Designing a nanobody against a Morganella DUF4279 protein

How can a binder cover nonpolar surface without stranding the charged groups beside it? This site on a DUF4279 domain-containing protein from Morganella mixes the two, on strands bearing aromatic, acidic and basic side chains and on loops containing proline, glycine and lysine.

Target sequence: MSKVKVTFAIYGDEFNINNVSEILNLSPSKTRIKGVTPPGGKIPSPTTGWSLSTEYEDSHDVMDQINNLSSTLKRKTSELKKIKKIYDVKYVFMLSIKIEDGKAPGFHLDGELLSFVNEIDAAIDLDMYIL

Starting nanobody (VHH): QWQLVESGGGLVQAGGSLRLSCTASGFTFRIFDMGWYRQTAGNEREWVAFIDGYLGIVYADSVKGRFTISRDNAKNTVYLQMNSLKPEDTAVYYCAAYNIQFDRFSWGQGTPVTVSS

The predicted pose of the binder on its target:
Amino acid sequence: MSKVKVTFAIYGDEFNINNVSEILNLSPSKTRIKGVTPPGGKIPSPTTGWSLSTEYEDSHDVMDQINNLSSTLKRKTSELKKIKKIYDVKYVFMLSIKIEDGKAPGFHLDGELLSFVNEIDAAIDLDMYIL
Amino acid sequence: QWQLVESGGGLVQAGGSLRLSCTASGFTFRIFDMGWYRQTAGNEREWVAFIDGYLGIVYADSVKGRFTISRDNAKNTVYLQMNSLKPEDTAVYYCAAYNIQFDRFSWGQGTPVTVSS
């Protein structure tokens, strides 16, 4: 069965990651600071980052993981817009999929999701590992 | 098959320039951290420069101001422009793709660079 993880990431050269957490009233899953090697890492991080992630889960439908994360983030639309006014950052939703038997799961990016993604000027990246 | 192929190495006089290229065969180039390591005989590989999928860049202190990394996602290619080369830059240069999800490197075969005084 495929395993799916969804991550929302805020990234840029320099910004205050603690202030982002305070504005969003959310605790990040991971942070990194540009030029600092993270714990257990092999290279200094090329960007500063703040991210919120699901775990890898068995899934037939990527939208289950996307909706878990996006429902929380939709309630923070004003805060996300505020952060982009304060900092020069970009937003991305990363869809990470591990495929074990050569069959990708289906997913459907509906208009409501795409409207939200566009409103906060985010990108969607798809990261598939065919095992 | 997923591969990394380097080119552009060679012999150059100190103060000269070279441009290394690394072309990936695969569909996910844009999302990998791409970069360069180098290795002298008998030593471990040392990182030189990396560029992530979000276009953040880091350089080793020994090459800052002299080397420039860039990527062309349409060509699945990462470049290392090496200017003001010194004999100390002599090494085999390896293209690397770092997959943070699995904490794994994929490596090219290497391209030798020799900087003569």

All structures and changes in binding described here come from computation, with none measured. Residues are numbered sequentially along each chain, without an antibody numbering scheme. Each design changes the baseline, meaning the best binder so far, and is compared with it.

1. Problem: What follows from changing N to M at position 99, in CDR3? Solution: Predicted binding is weaker, and the start remains the baseline. N99 hydrogen-bonds to target Y129, whereas the methionine design cannot be placed reliably. Methionine lacks the amide group, so losing that bond is a plausible cause.

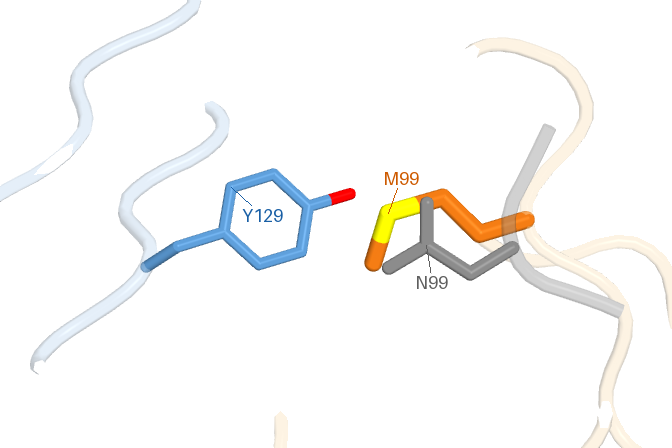
N to M at position 99, overlaid on the baseline pose, with the old side chain gray, the new one orange and target Y129 blue. Only one of the repeated predictions is pictured each time, with dashes for its possible hydrogen bonds; the text follows the consensus of the predictions, so the two can differ.

2. Problem: How does Q to V at position 101, in CDR3, fare? Solution: This design is a poorer predicted binder. Q101 hydrogen-bonds to target K5, Y56 and S96 and rests against target Y129. Valine's placement is uncertain, but its short, nonpolar side chain cannot supply those bonds.

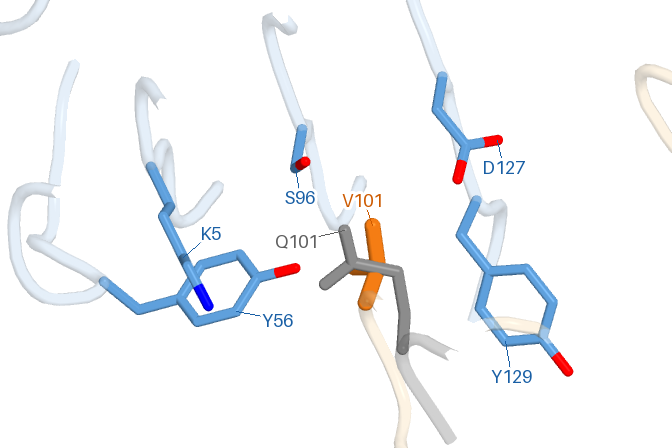
Q to V at position 101, with target K5, Y56, S96, D127 and Y129.

3. Problem: And Q to P at position 101? Solution: The modelled interface deteriorates, so Q101 stays. No dependable structure emerges. Proline restricts the backbone, but the simpler inference, which also covers valine, is that this position needs glutamine's reach and polar tip.

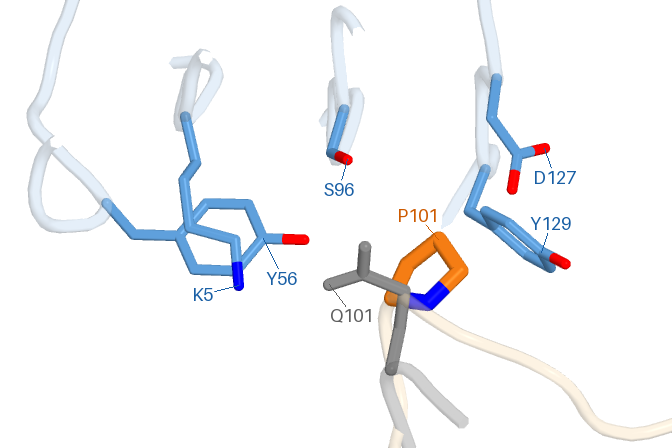
Q to P at position 101, with target K5, Y56, S96, D127 and Y129.

4. Problem: What does Y to S at position 54, in CDR2, do? Solution: Predicted binding is far weaker, and the change is dropped. Y54 lies against target Y11 and V92. The serine design has no settled arrangement, but a hydroxyl without the ring probably leaves this hydrophobic patch uncovered.

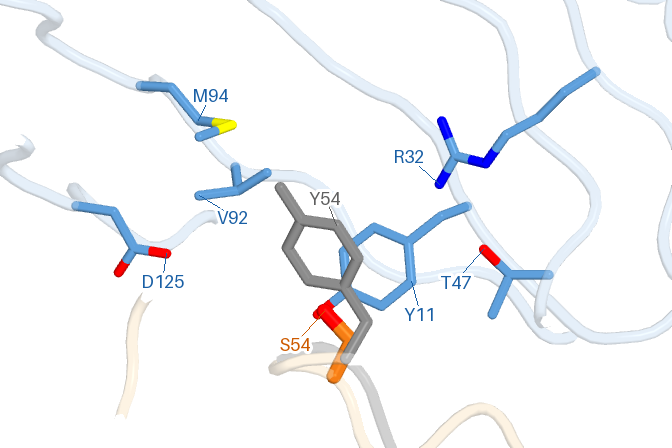
Y to S at position 54, overlaid on the baseline pose, with target residues including Y11, V92 and D125.

5. Problem: What comes of G to P at position 56, in CDR2? Solution: The result is a far poorer predicted binder. Binder G56 only grazes target P46 and T47, and proline's contacts cannot be assigned with confidence. Such light contact does not explain so large a loss.

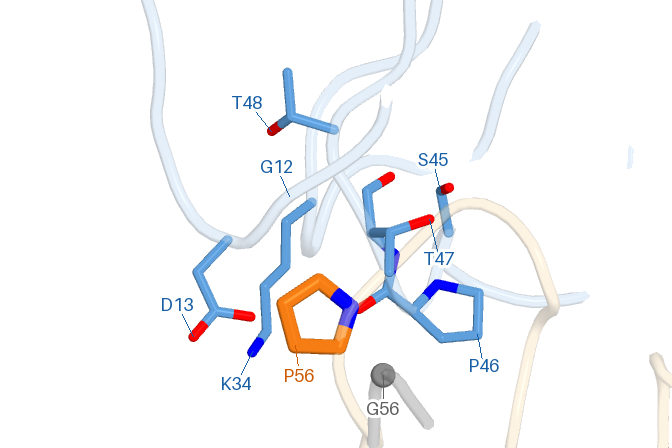
G to P at position 56, overlaid on the baseline pose, with target residues including K34, P46 and T47.

6. Problem: How about G to A at position 56? Solution: The modelled interface deteriorates sharply, so glycine stays. This design also lacks a trustworthy pose. Since even a methyl group is costly, the loop may need a backbone shape that glycine alone adopts easily, or have no room beside target P46 and T47.

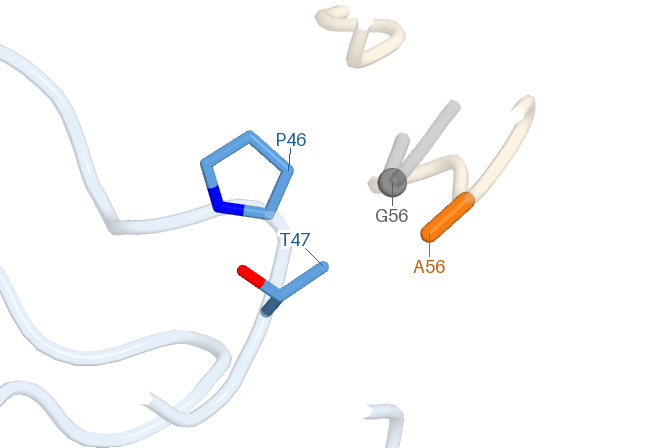
G to A at position 56, with target P46 and T47.

7. Problem: What is the effect of I to F at position 57, in CDR2? Solution: Predicted binding is about the same, and I57 is retained. Isoleucine brushes target K34 and P46, while phenylalanine hydrogen-bonds through its backbone to K34 and to the backbone of P46. Neither bond uses the ring, which may be why it adds little.

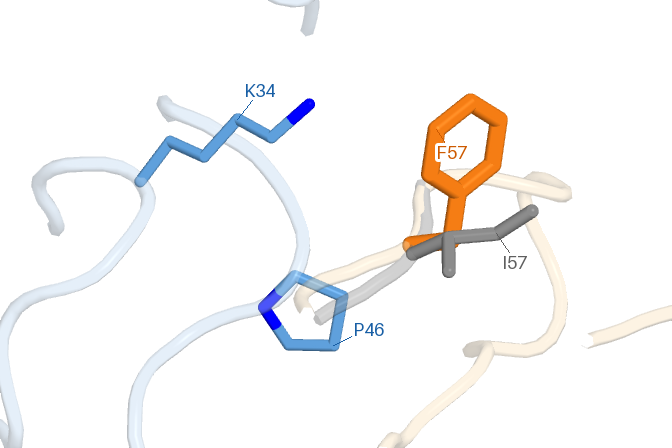
I to F at position 57, with target K34 and P46.

8. Problem: How does F to M at position 50, in CDR2, compare? Solution: It gives a poorer predicted binder and is set aside. F50 sits against I43 in a target loop. Where methionine would lie is unclear, but a flexible chain may cover that isoleucine less well than a broad, rigid ring.

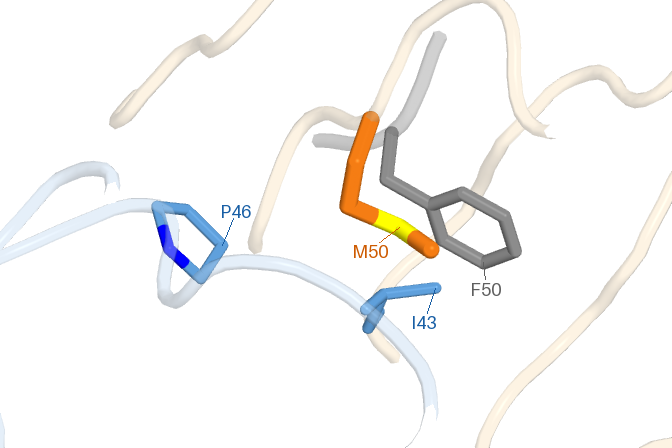
F to M at position 50, with target I43 and P46.

9. Problem: What happens with D to F at position 52, in CDR2? Solution: Predicted binding weakens, leaving the baseline as it is. D52 touches target P46 and hydrogen-bonds to target T47. Phenylalanine finds no reliable placement, and its bulk or its lack of a polar group could be responsible.

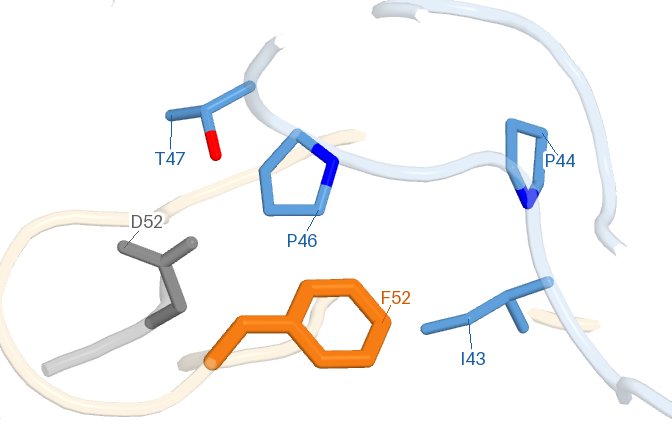
D to F at position 52, with target I43, P44, P46 and T47.

10. Problem: What does V to I at position 58, in CDR2, do? Solution: The modelled interface is essentially unchanged, and V58 stays. Both side chains lean on target P46, so the extra carbon appears to be tolerated without adding anything useful.

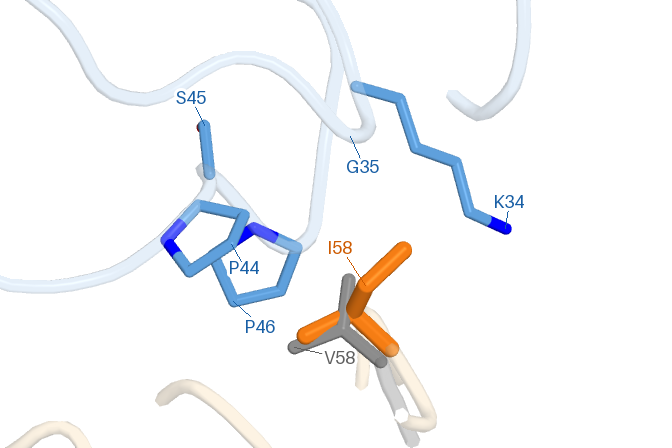
V to I at position 58, with target K34, G35, P44, S45 and P46.

11. Problem: How does N to V at position 99, in CDR3, fare? Solution: The design is a poorer predicted binder, so N99 is kept. The new pose is unresolved, but valine's side chain cannot reproduce the hydrogen bond to target Y129. Losses with both long methionine and compact valine suggest that polarity matters here more than size.

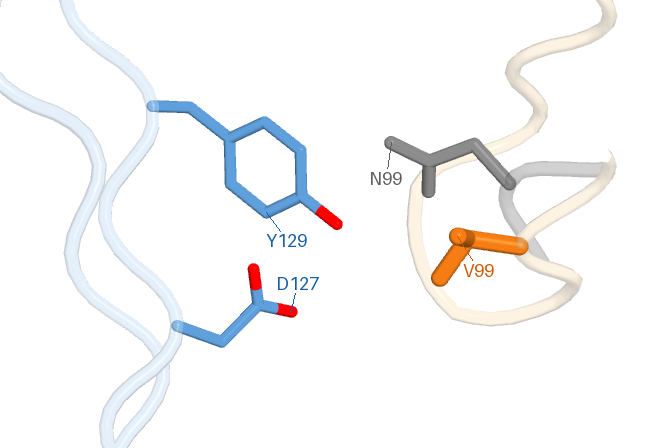
N to V at position 99, overlaid on the baseline pose, with target D127 and Y129.

12. Problem: What follows from I to E at position 100, in CDR3? Solution: Predicted binding is stronger, and this design becomes the baseline. I100 has no lasting contact with the target, while E100 just reaches target K30. An acid near a lysine may provide electrostatic attraction, though so faint a contact is only a partial explanation. The gain comes despite binder Q101 losing its hydrogen bond to target S96.

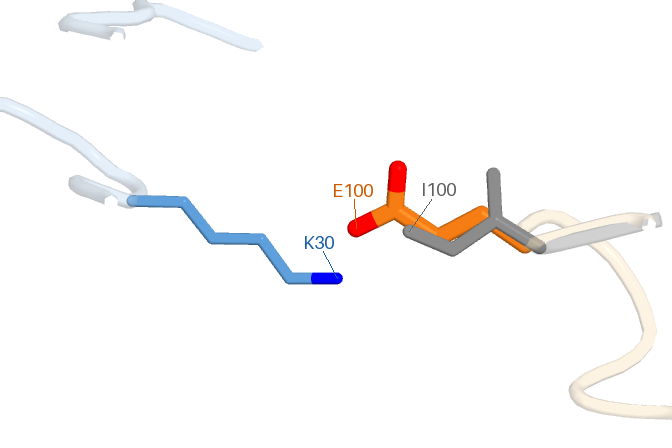
I to E at position 100, with target K30.

13. Problem: What comes of G to R at position 53, in CDR2? Solution: The modelled interface improves, and R53 joins E100 in the baseline. Glycine makes no steady contact, whereas arginine forms salt bridges with target D125 and D127. Meanwhile target D125 loses its salt bridge with binder R30 and its hydrogen bond with binder Y54, and binder D33 leaves target I43. Engaging both acids with one long, positive side chain apparently outweighs these losses.

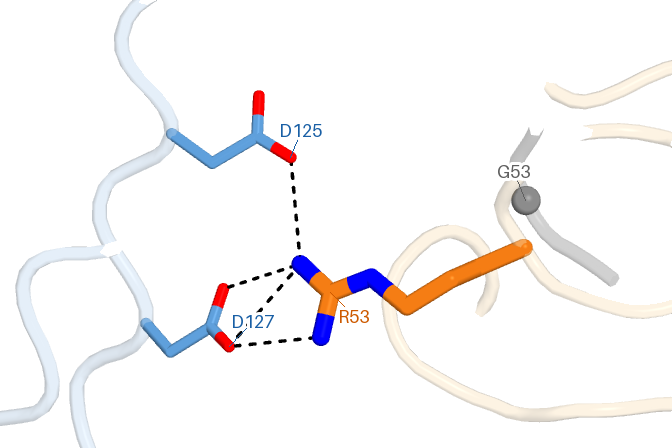
G to R at position 53, with target D125 and D127.

14. Problem: What is the effect of Y to D at position 54, in CDR2? Solution: Predicted binding is weaker, so Y54 remains. Aspartate still touches target Y11 and hydrogen-bonds to it, but gives up target V92 and brings a negative charge close to target D125. Binder D52 also loses its bond to target T47. New contacts from binder D33, F50 and Y98 to target I43, P44 and K42, respectively, do not compensate. Repulsion probably contributes, and the serine result suggests that the missing ring does too.

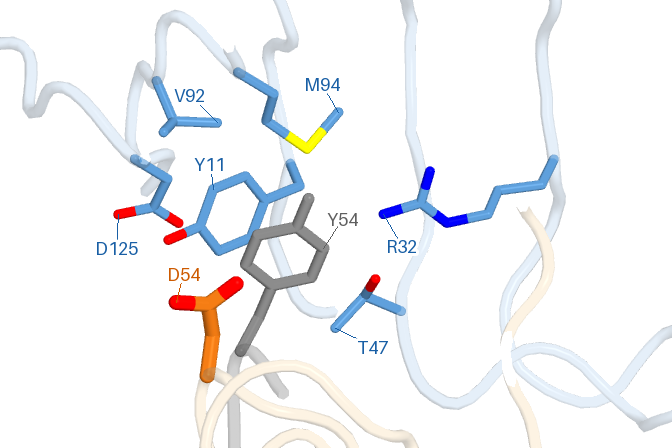
Y to D at position 54, with target residues including Y11, V92 and D125.

15. Problem: How does D to M at position 52, in CDR2, compare? Solution: It makes a poorer predicted binder and is not carried forward. Methionine lies against target I43 and P46 but lacks aspartate's hydrogen bond to target T47. The pose shifts: binder Y54 gains packing and a hydrogen bond with target D125, while binder V58 leaves target P46 and binder Q101 loses its bond and packing with target Y56. Together with the phenylalanine result, this suggests that a small polar residue fits better.

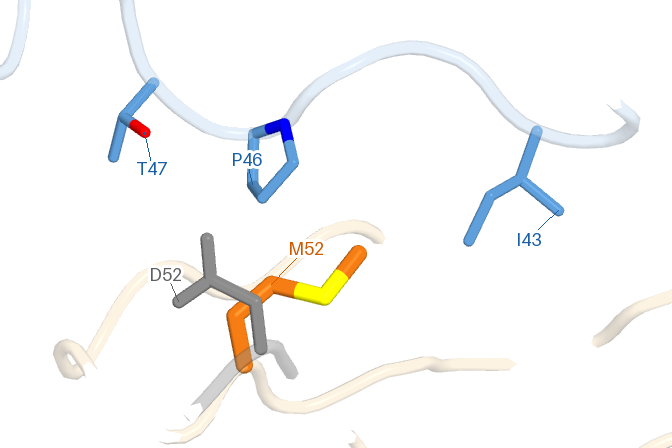
D to M at position 52, with target I43, P46 and T47.

16. Problem: What happens with R to L at position 104, in CDR3? Solution: Predicted binding is far stronger, and L104 enters the baseline. Arginine has no consistent partner on the target, whereas leucine settles against target Y129, plausibly shielding its ring from water. Binder D33, F50 and Y54 gain contacts with target I43, P44 and D125, respectively, which may also help. In exchange, binder D52 loses its bond to target T47, and binder Q101 its side-chain bond and packing with target Y56.

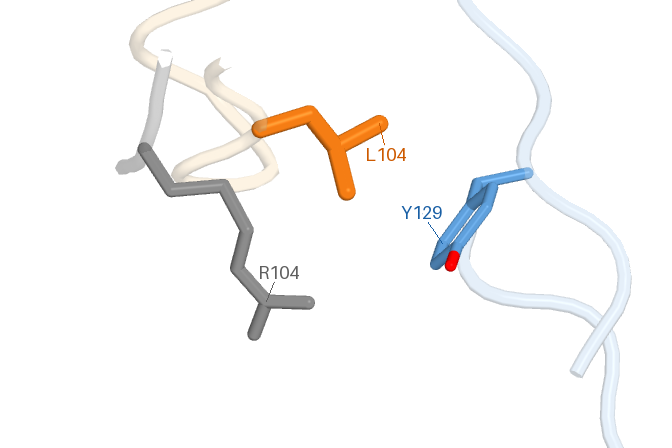
R to L at position 104, with the earlier binder overlaid on the new pose beside target Y129.

The best design overall combines I to E at position 100, G to R at position 53 and R to L at position 104. It is a far better predicted binder than the start, and its interface is modelled with confidence.

Final sequence: QWQLVESGGGLVQAGGSLRLSCTASGFTFRIFDMGWYRQTAGNEREWVAFIDRYLGIVYADSVKGRFTISRDNAKNTVYLQMNSLKPEDTAVYYCAAYNEQFDLFSWGQGTPVTVSS

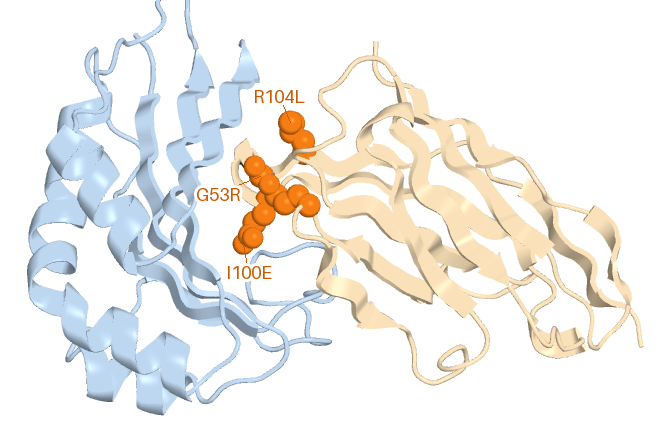
The final complex, with the target pale blue, the binder pale orange and side chains that differ from the start as orange spheres.

Against this target, the predictions favor matched charges around hydrophobic contacts. In the final model, binder R53 pairs with target D125 and D127, binder E100 now forms salt bridges with target K30 and R32, and binder D103 pairs with target K42. For packing, they favor leucine at 104 against target Y129, an aromatic ring at 54 against target Y11 and V92, and another at 50 against target I43 and P44. Binder F102 also covers target strand residues including K98 and Y129, though no design tests it.

The predictions also favor polar side chains at binder positions 52, 99 and 101: a compact aspartate beside target P46, an asparagine that ends up bonded to target D127, and a glutamine reaching target K5 and S96. Binder positions 57 and 58 tolerate the hydrophobic alternatives tried. The changes to avoid are nonpolar replacements at those polar positions, removing the rings at 50 or 54, placing an acid beside target D125, and replacing the binder's glycine at 56.